Editing a minibinder against a Virgisporangium sulfate transporter

The target was a sulfate transporter from Virgisporangium, possibly a single domain of it: MKALQSTVDGELTIVTVAAQNQRLQALLTGDAAVSVDLSGVTEVDTAGLQVLLLAVREAERVGVPLQFHSPSAPVRAVLDLTGLTDEVCSPEMSQA

The starting minibinder was: SMSIEELLDELIEMLETGEFTEEEIAEIYEKIDEKGGDVINFYIPQYPLTIEDAREVQLELAKIFKRIVEKQ

Here is the predicted structure of the unmutated complex.
């Protein structure tokens, strides 16, 4: 099965989060697994984490395998602070 | 005025009970944004997510940041 490849670039913050959420959620409406590169994220806050977690929960609900990978330094910092690295960046190859 | 810790406590209670209006939760998010600087803020998601999934994520993050703030 071919995985959809996408990225999150720039700010993942309260300023951009509505648009970023809509884009991520749209990727989960099909049947393909989704792979999202986070290396381009330059800034992230709690609302940005909310968007990442919402994507994880929706993927689980609809049965779409989702992988976030290559977190940038700002993303790694907030994931480390919150203890959410495994929840957000866990490889879930068997869920589909 | 309420501290960030008190605001997070109120948010957690609202999310755990499910007893709130959209206006009430929007007001508390606004107050949290005022007190949390550029880091602690919450977004009210729009369609297509279910309300249940949105509440669970909000609750998880509220509890996490409550613990972080308490450790400072």
């Amino acid at each position: 099965m071919k995985a959809l490849q996408s990225t999150v670039d720039g700010e993942l913050t309260i300023v951009t989060v509505a648009a970023q959420n809509q884009r991520l959620q749209a990727l989960l409406t099909g049947d393909a697994a989704v792979s999202v590169d986070l290396s381009g994220v330059t800034e992230v806050d709690t609302a940005g984490l909310q968007v990442l977690l919402l994507a994880v929960r929706e993927a689980e609900r609809v049965g779409v395998p989702l992988q976030f990978h290559s977190p940038s330094a700002p993303v790694r910092a907030v994931l480390d602070l919150t203890g959410l690295t495994d929840e957000v960046c866990s490889p879930e190859m068997s869920q589909a | 005025s309420m501290s960030i810790e008190e605001l997070l406590d109120e948010l957690i209670e609202m999310l755990e009970t499910g007893e709130f209006t959209e206006e009430e939760i929007a007001e508390i998010y606004e107050k949290i944004d005022e007190k949390g600087g550029d880091v602690i803020n919450f977004y009210i998601p729009q369609y297509p997510l279910t309300i249940e999934d949105a509440r669970e994520v909000q609750l998880e993050l509220a509890k996490i940041f409550k613990r972080i703030v308490e450790k400072q």

None of these binders was made or tested, and all structures and binding effects are predictions.

1. Q58N+L61F changed the third helix of the starting binder, the first parent. Gln58 had grazed target Gln50, and Leu61 had nestled against target Leu49, Gln50 and Leu53. The design was predicted to bind more loosely than the parent. It had no reliable modelled position; phenylalanine may have been too bulky, but the two edits could not be separated.

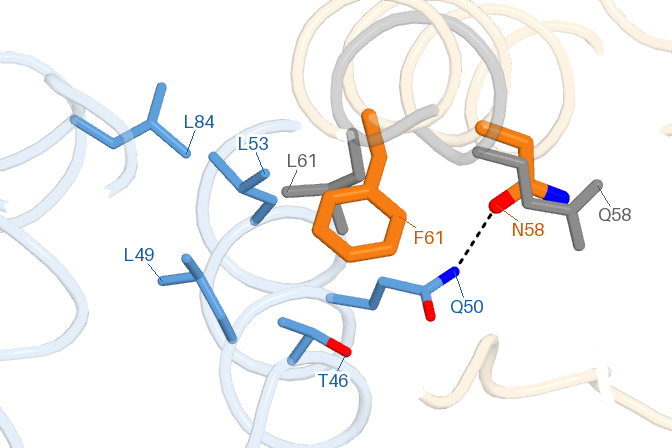
Q58N+L61F near target Leu49, Gln50 and Leu53, with old side chains gray, new ones orange and target residues blue. These views use one predicted model apiece and draw its polar contacts as dashes; the text goes by what most predictions agree on, which may be fewer bonds.

2. T50P replaced a loop threonine that had no consistent target contact. Predicted binding was essentially unchanged, and the parent was kept. Proline made no lasting contact either, which probably explained the tolerance, although the Val57 contact with target Arg57 and the Phe65 contact with target Thr82 lapsed.

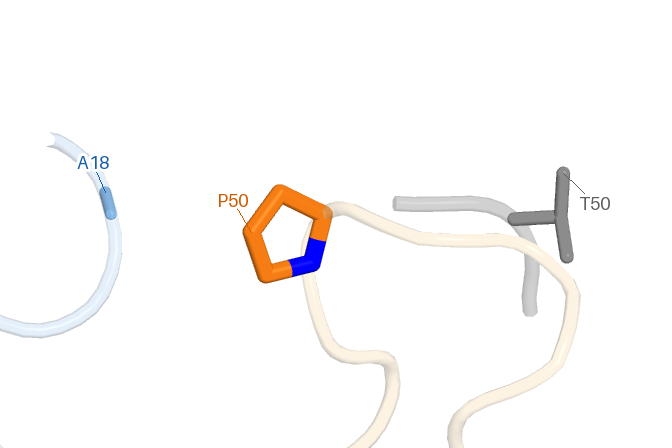
T50P with target Ala18, the old binder overlaid on the new pose.

3. L49Q+I64Y replaced loop Leu49, which had touched target Leu54, and helical Ile64, which had touched target Thr82 and Leu84. The prediction flagged a possible large loss of affinity. No dependable complex emerged. Either a polar glutamine or a bulky tyrosine could have spoiled a hydrophobic contact.

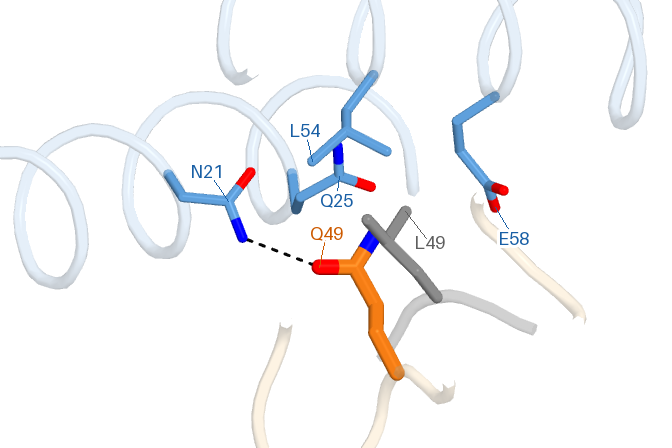
L49Q with target Asn21, Gln25, Leu54 and Glu58.

4. V39L+L49V changed two loop residues. Val39 had hydrogen-bonded to target Thr46 through its backbone, and Leu49 had touched target Leu54. The design was predicted to bind much more tightly and became the parent. Leu39 kept the backbone bonds and reached target Asp45, while Val49 touched both Gln25 and Leu54 of the target. Binder Leu61 gained target Thr46, and Asp53 replaced Glu60 in a salt bridge to target Arg57. Closer packing probably helped, though neither edit could be credited alone.

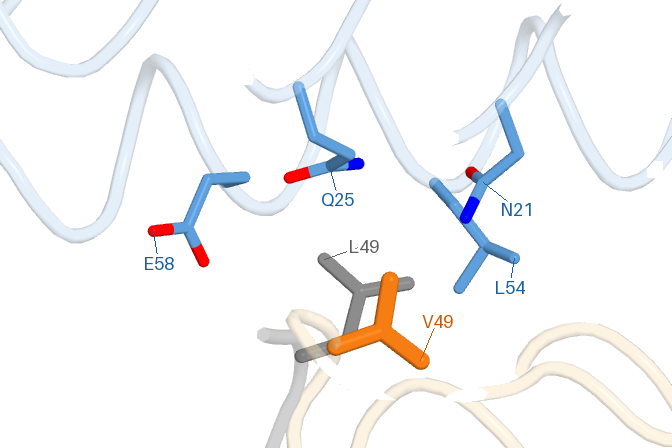
L49V with target Asn21, Gln25, Leu54 and Glu58.

5. F42I replaced a loop ring that had rested against target Thr46 and Gln50. Modelled binding was severely impaired. Isoleucine only brushed target Ile14 and Gln50, and binder Leu39 lost its backbone-to-backbone bond with target Thr46. The phenyl ring probably helped seat the whole loop.

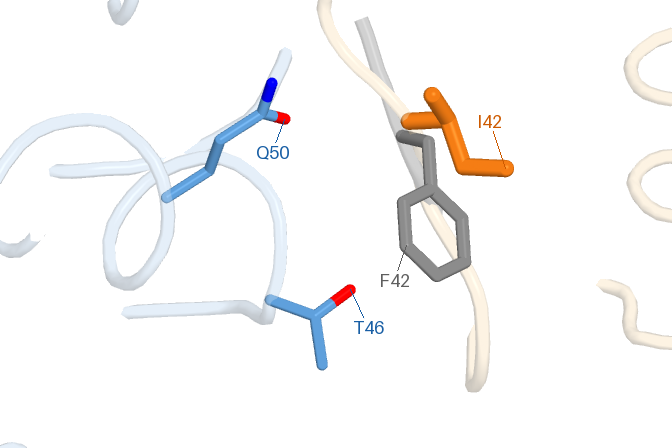
F42I with target Thr46 and Gln50.

6. V57N changed a helical valine surrounded by target Gln50, Leu53, Leu54 and Arg57. A large possible drop in affinity was predicted. The binder could not be placed reliably, perhaps because burying an amide against two leucines would cost it hydrogen bonds to water.

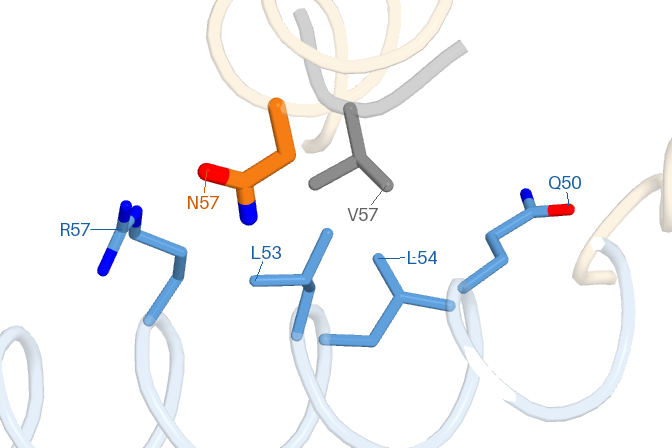
V57N with target Gln50, Leu53, Leu54 and Arg57.

7. D53E lengthened a helical aspartate that had touched and salt-bridged target Arg57, close to the like-charged target Glu58. Binding was expected to be looser than the parent's. Glutamate paired with target Arg61 instead and stayed near Glu58, while binder Glu60 regained target Arg57. The shorter acid may have fitted better, since extra salt bridges did not compensate.

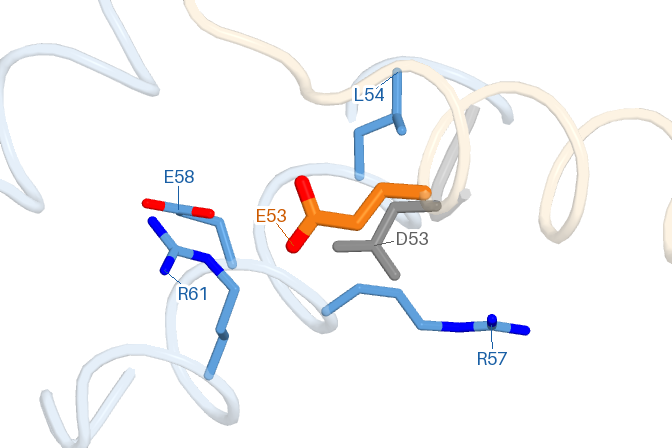
D53E with target Arg57, Glu58 and Arg61.

8. F65H replaced a helical ring that had spanned target Thr46 and Thr82. The variant's computed binding was impaired. Histidine touched and hydrogen-bonded to target Thr46 but lost Thr82, and binder Asp53 lost its salt bridge. Covering both threonines probably mattered more than adding a polar bond.

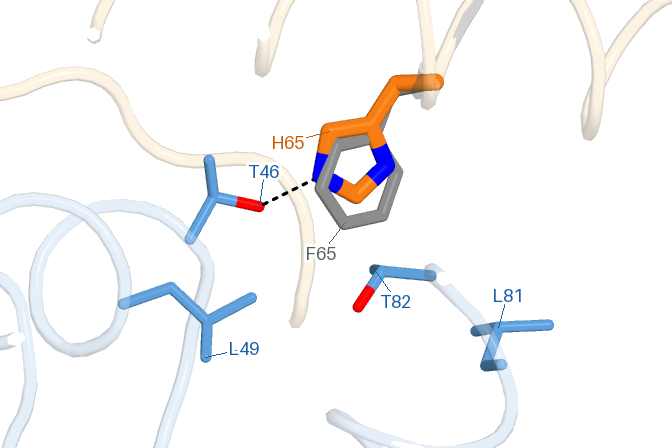
F65H with target Thr46, Leu49, Leu81 and Thr82.

9. V49L+F65I restored the original leucine where Val49 had touched target Gln25 and Leu54, and removed the ring between target Thr46 and Thr82. The prediction pointed to a possible loss of affinity. Leu49 found no stable partner, and Ile65, like histidine, reached only target Thr46. Either lost contact could have been responsible.

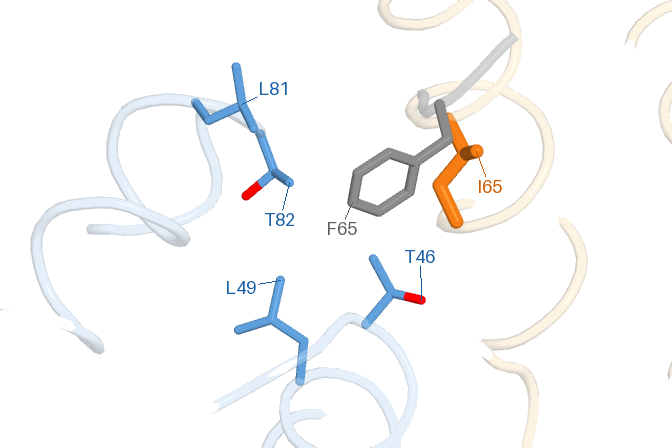
F65I with target Thr46, Leu49, Leu81 and Thr82.

10. L61K+F65L changed helical Leu61, which had touched target Thr46, Leu49, Gln50 and Leu53, and Phe65, which had covered target Thr46 and Thr82. The design was predicted to bind far more loosely than the parent. Its placement was uncertain. A charge among leucines was a plausible cause, as was the missing ring.

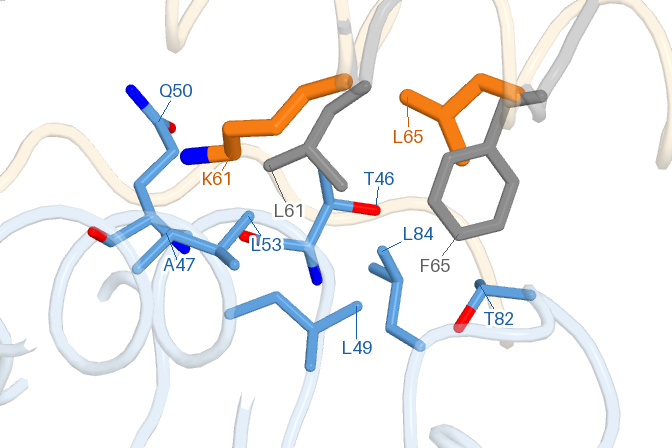
L61K+F65L overlaid on the parent's pose, with target Thr46, Leu49, Leu53 and Thr82.

11. D38Y+I64N replaced loop Asp38, which had skimmed target Asp45, and helical Ile64, which had leaned on target Thr82 and Leu84. Predicted binding deteriorated sharply. Tyr38 made no lasting contact, and Asn64 scarcely reached its two partners. Weaker hydrophobic packing at position 64 was a reasonable explanation, but that edit was not isolated.

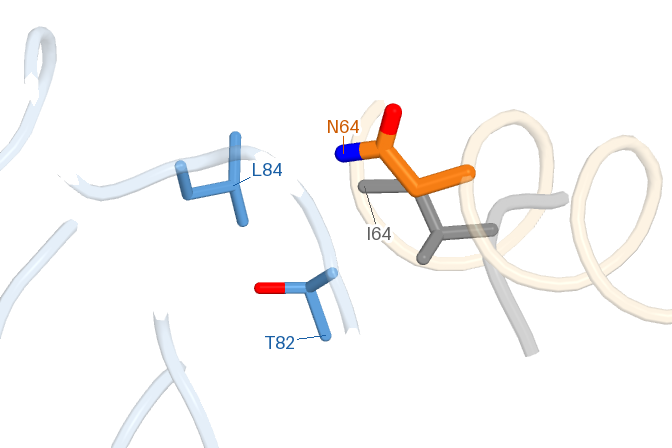
I64N with target Thr82 and Leu84.

12. E60P replaced a glutamate in the third helix that had sat near the like-charged target Glu87. The model flagged a possible steep fall in affinity. Proline did not engage the target, and binder Asp53 no longer lay against target Arg57. Proline lacks a backbone NH, so helix distortion may have outweighed any relief from repulsion.

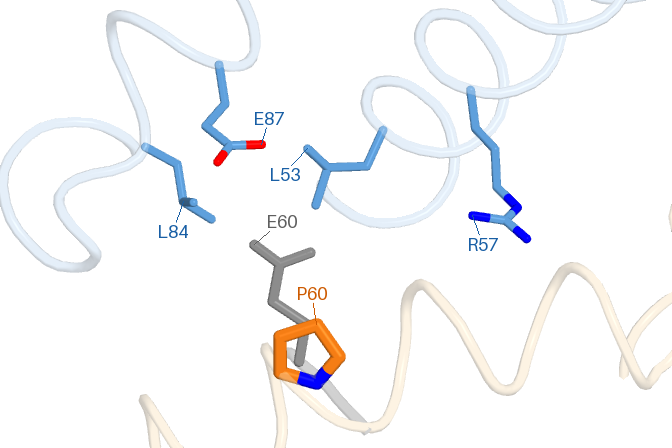
E60P with target Arg57, Leu84 and Glu87.

13. L39M replaced the loop leucine that had touched target Asp45 and bonded through its backbone to target Thr46. The design was expected to bind less tightly than the parent. Methionine kept these contacts and added target Val78, so the contacts did not explain the result.

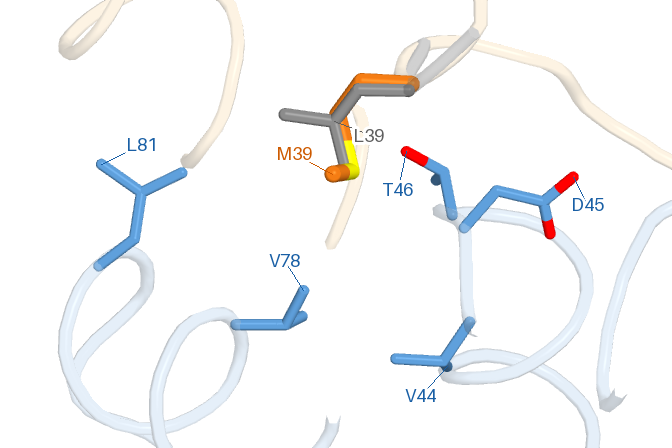
L39M with target Asp45, Thr46 and Val78.

14. L61I swapped in an isomer of the leucine that had touched target Thr46, Leu49, Gln50 and Leu53. Computed binding was greatly impaired. Isoleucine kept three partners but lost target Thr46, and binder Leu39 and Asp53 also lost contacts. This site apparently read shape as well as hydrophobicity, and isoleucine branches closer to the backbone.

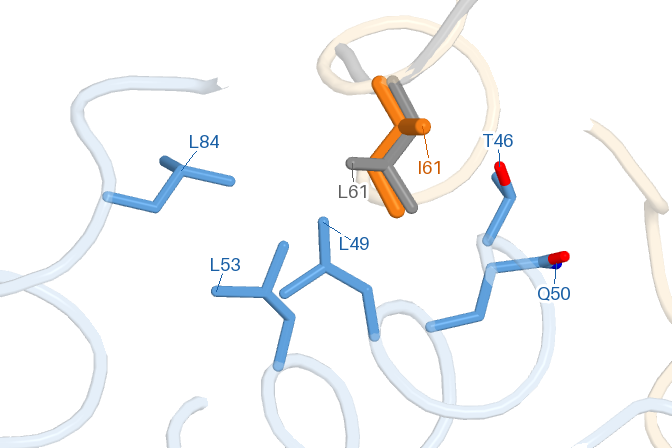
L61I with target Thr46, Leu49, Gln50 and Leu53.

15. L61K alone replaced the same leucine, set against target Thr46, Leu49, Gln50 and Leu53. The prediction signalled a possible major loss of affinity. Again there was no trustworthy complex. Lysine was therefore enough for an outcome like that of design 10, probably because this largely nonpolar patch could not accommodate a charge.

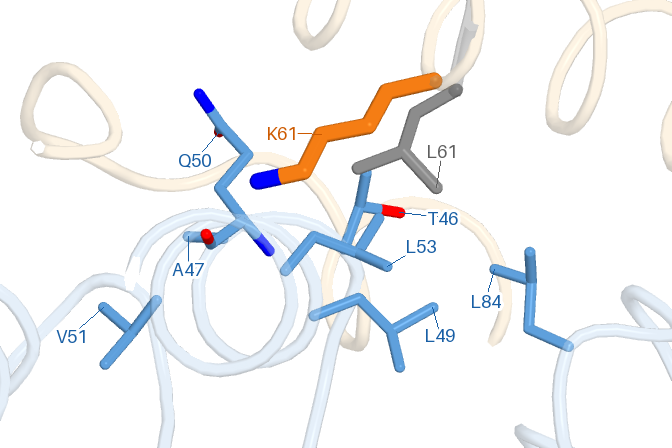
L61K overlaid on the parent's pose, with target Thr46, Leu49, Gln50 and Leu53.

16. I40Y+P48D changed loop Ile40, which had lightly touched target Thr46, and Pro48, which had met target Gln25. Modelled binding was much looser than the parent's. Tyr40 remained marginal, Asp48 made no consistent contact, and binder Pro45 and Val49 both lost target Leu54. Removing proline may have relaxed the loop, although tyrosine could have contributed.

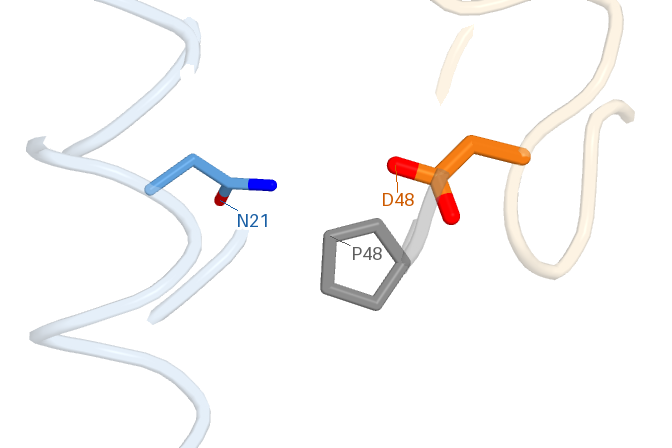
P48D with target Asn21, the old binder overlaid on the new pose.

17. F42Y+E60V replaced loop Phe42, which had lain against target Thr46 and Gln50, and helical Glu60, near target Glu87. Predicted binding suffered badly. Tyr42 lost steady contact, Val60 just brushed target Arg57, and binder Leu39 lost its backbone bonds to target Thr46. The loop's slippage echoed F42I and suggested a need for phenylalanine, but valine's share was unknown.

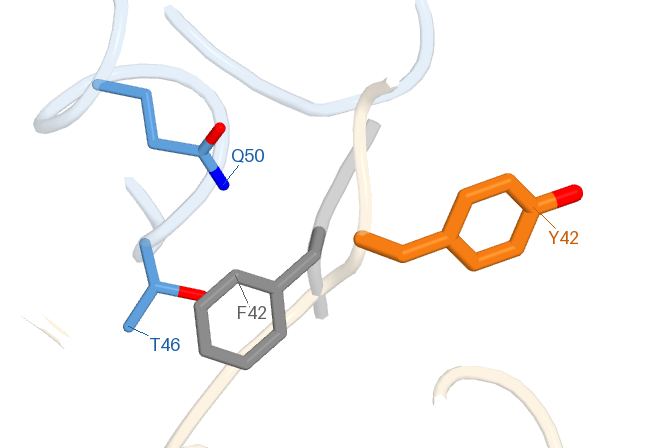
F42Y with target Thr46 and Gln50.

18. N41K replaced a loop asparagine that had touched target Ile14 and Asp45 and hydrogen-bonded to Asp45 and the Ala47 backbone. The prediction flagged a possible affinity gain, and the edit was kept. Lysine retained the packing and the backbone-to-backbone bond with target Ala47, but gave up the other hydrogen bonds. Its positive charge may have suited target Asp45, although no salt bridge appeared.

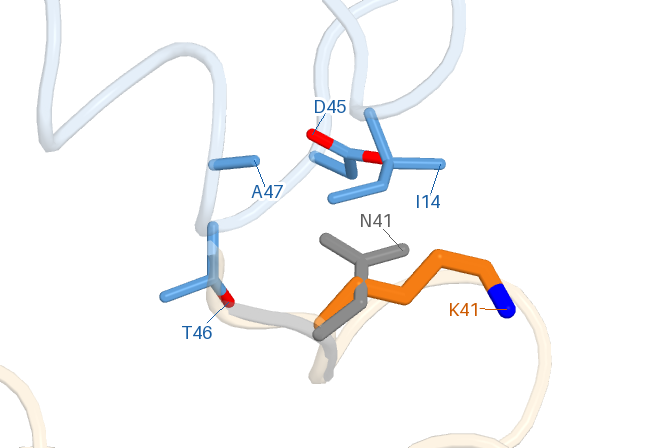
N41K with target Ile14, Asp45, Thr46 and Ala47.

The best design carried V39L+L49V+N41K and was predicted to bind far better than the start, with a confidently modelled interface: SMSIEELLDELIEMLETGEFTEEEIAEIYEKIDEKGGDLIKFYIPQYPVTIEDAREVQLELAKIFKRIVEKQ

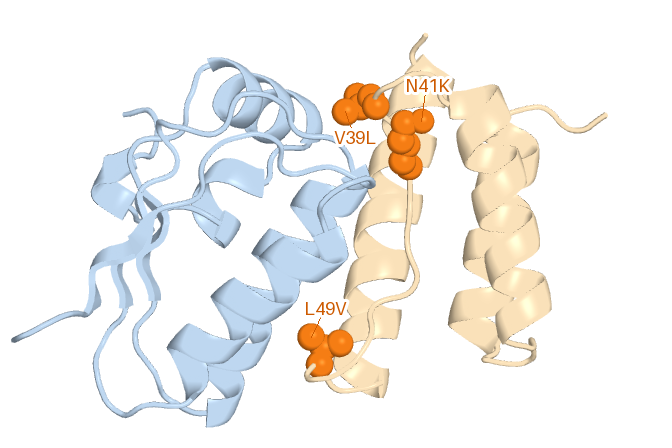
The final complex, with the target pale blue, the binder pale orange and side chains differing from the start as orange spheres.

The predictions favored a binder that held this target with a loop and one helix face. In the loop, they favored backbone bonds from positions 39 and 41 to target Thr46 and Ala47, with leucine at 39, lysine at 41 and phenylalanine at 42. Binder Pro48 and Val49 covered target Gln25, and Val49 also met Leu54, though neither position was edited alone. Binder Tyr43 and Pro45 made further contacts but were never varied.

On the helix, the predictions favored nonpolar side chains of particular shapes: Val57 against target Leu53 and Leu54, Leu61 between target Thr46 and Leu53, Phe65 across target Thr46 and Thr82, and, less certainly, Ile64 against target Leu84. Binder Ile68, also never varied, covered target Leu81 and Thr82. Acidic residues bordered target Arg57, with aspartate preferred to glutamate at binder position 53.

The predictions argued against polar or charged residues on that nonpolar face, proline at binder position 60, and loss of the phenyl rings at 42 and 65. Even conservative swaps such as L61I and L39M lowered predicted binding, and an added contact or salt bridge did not guarantee a gain.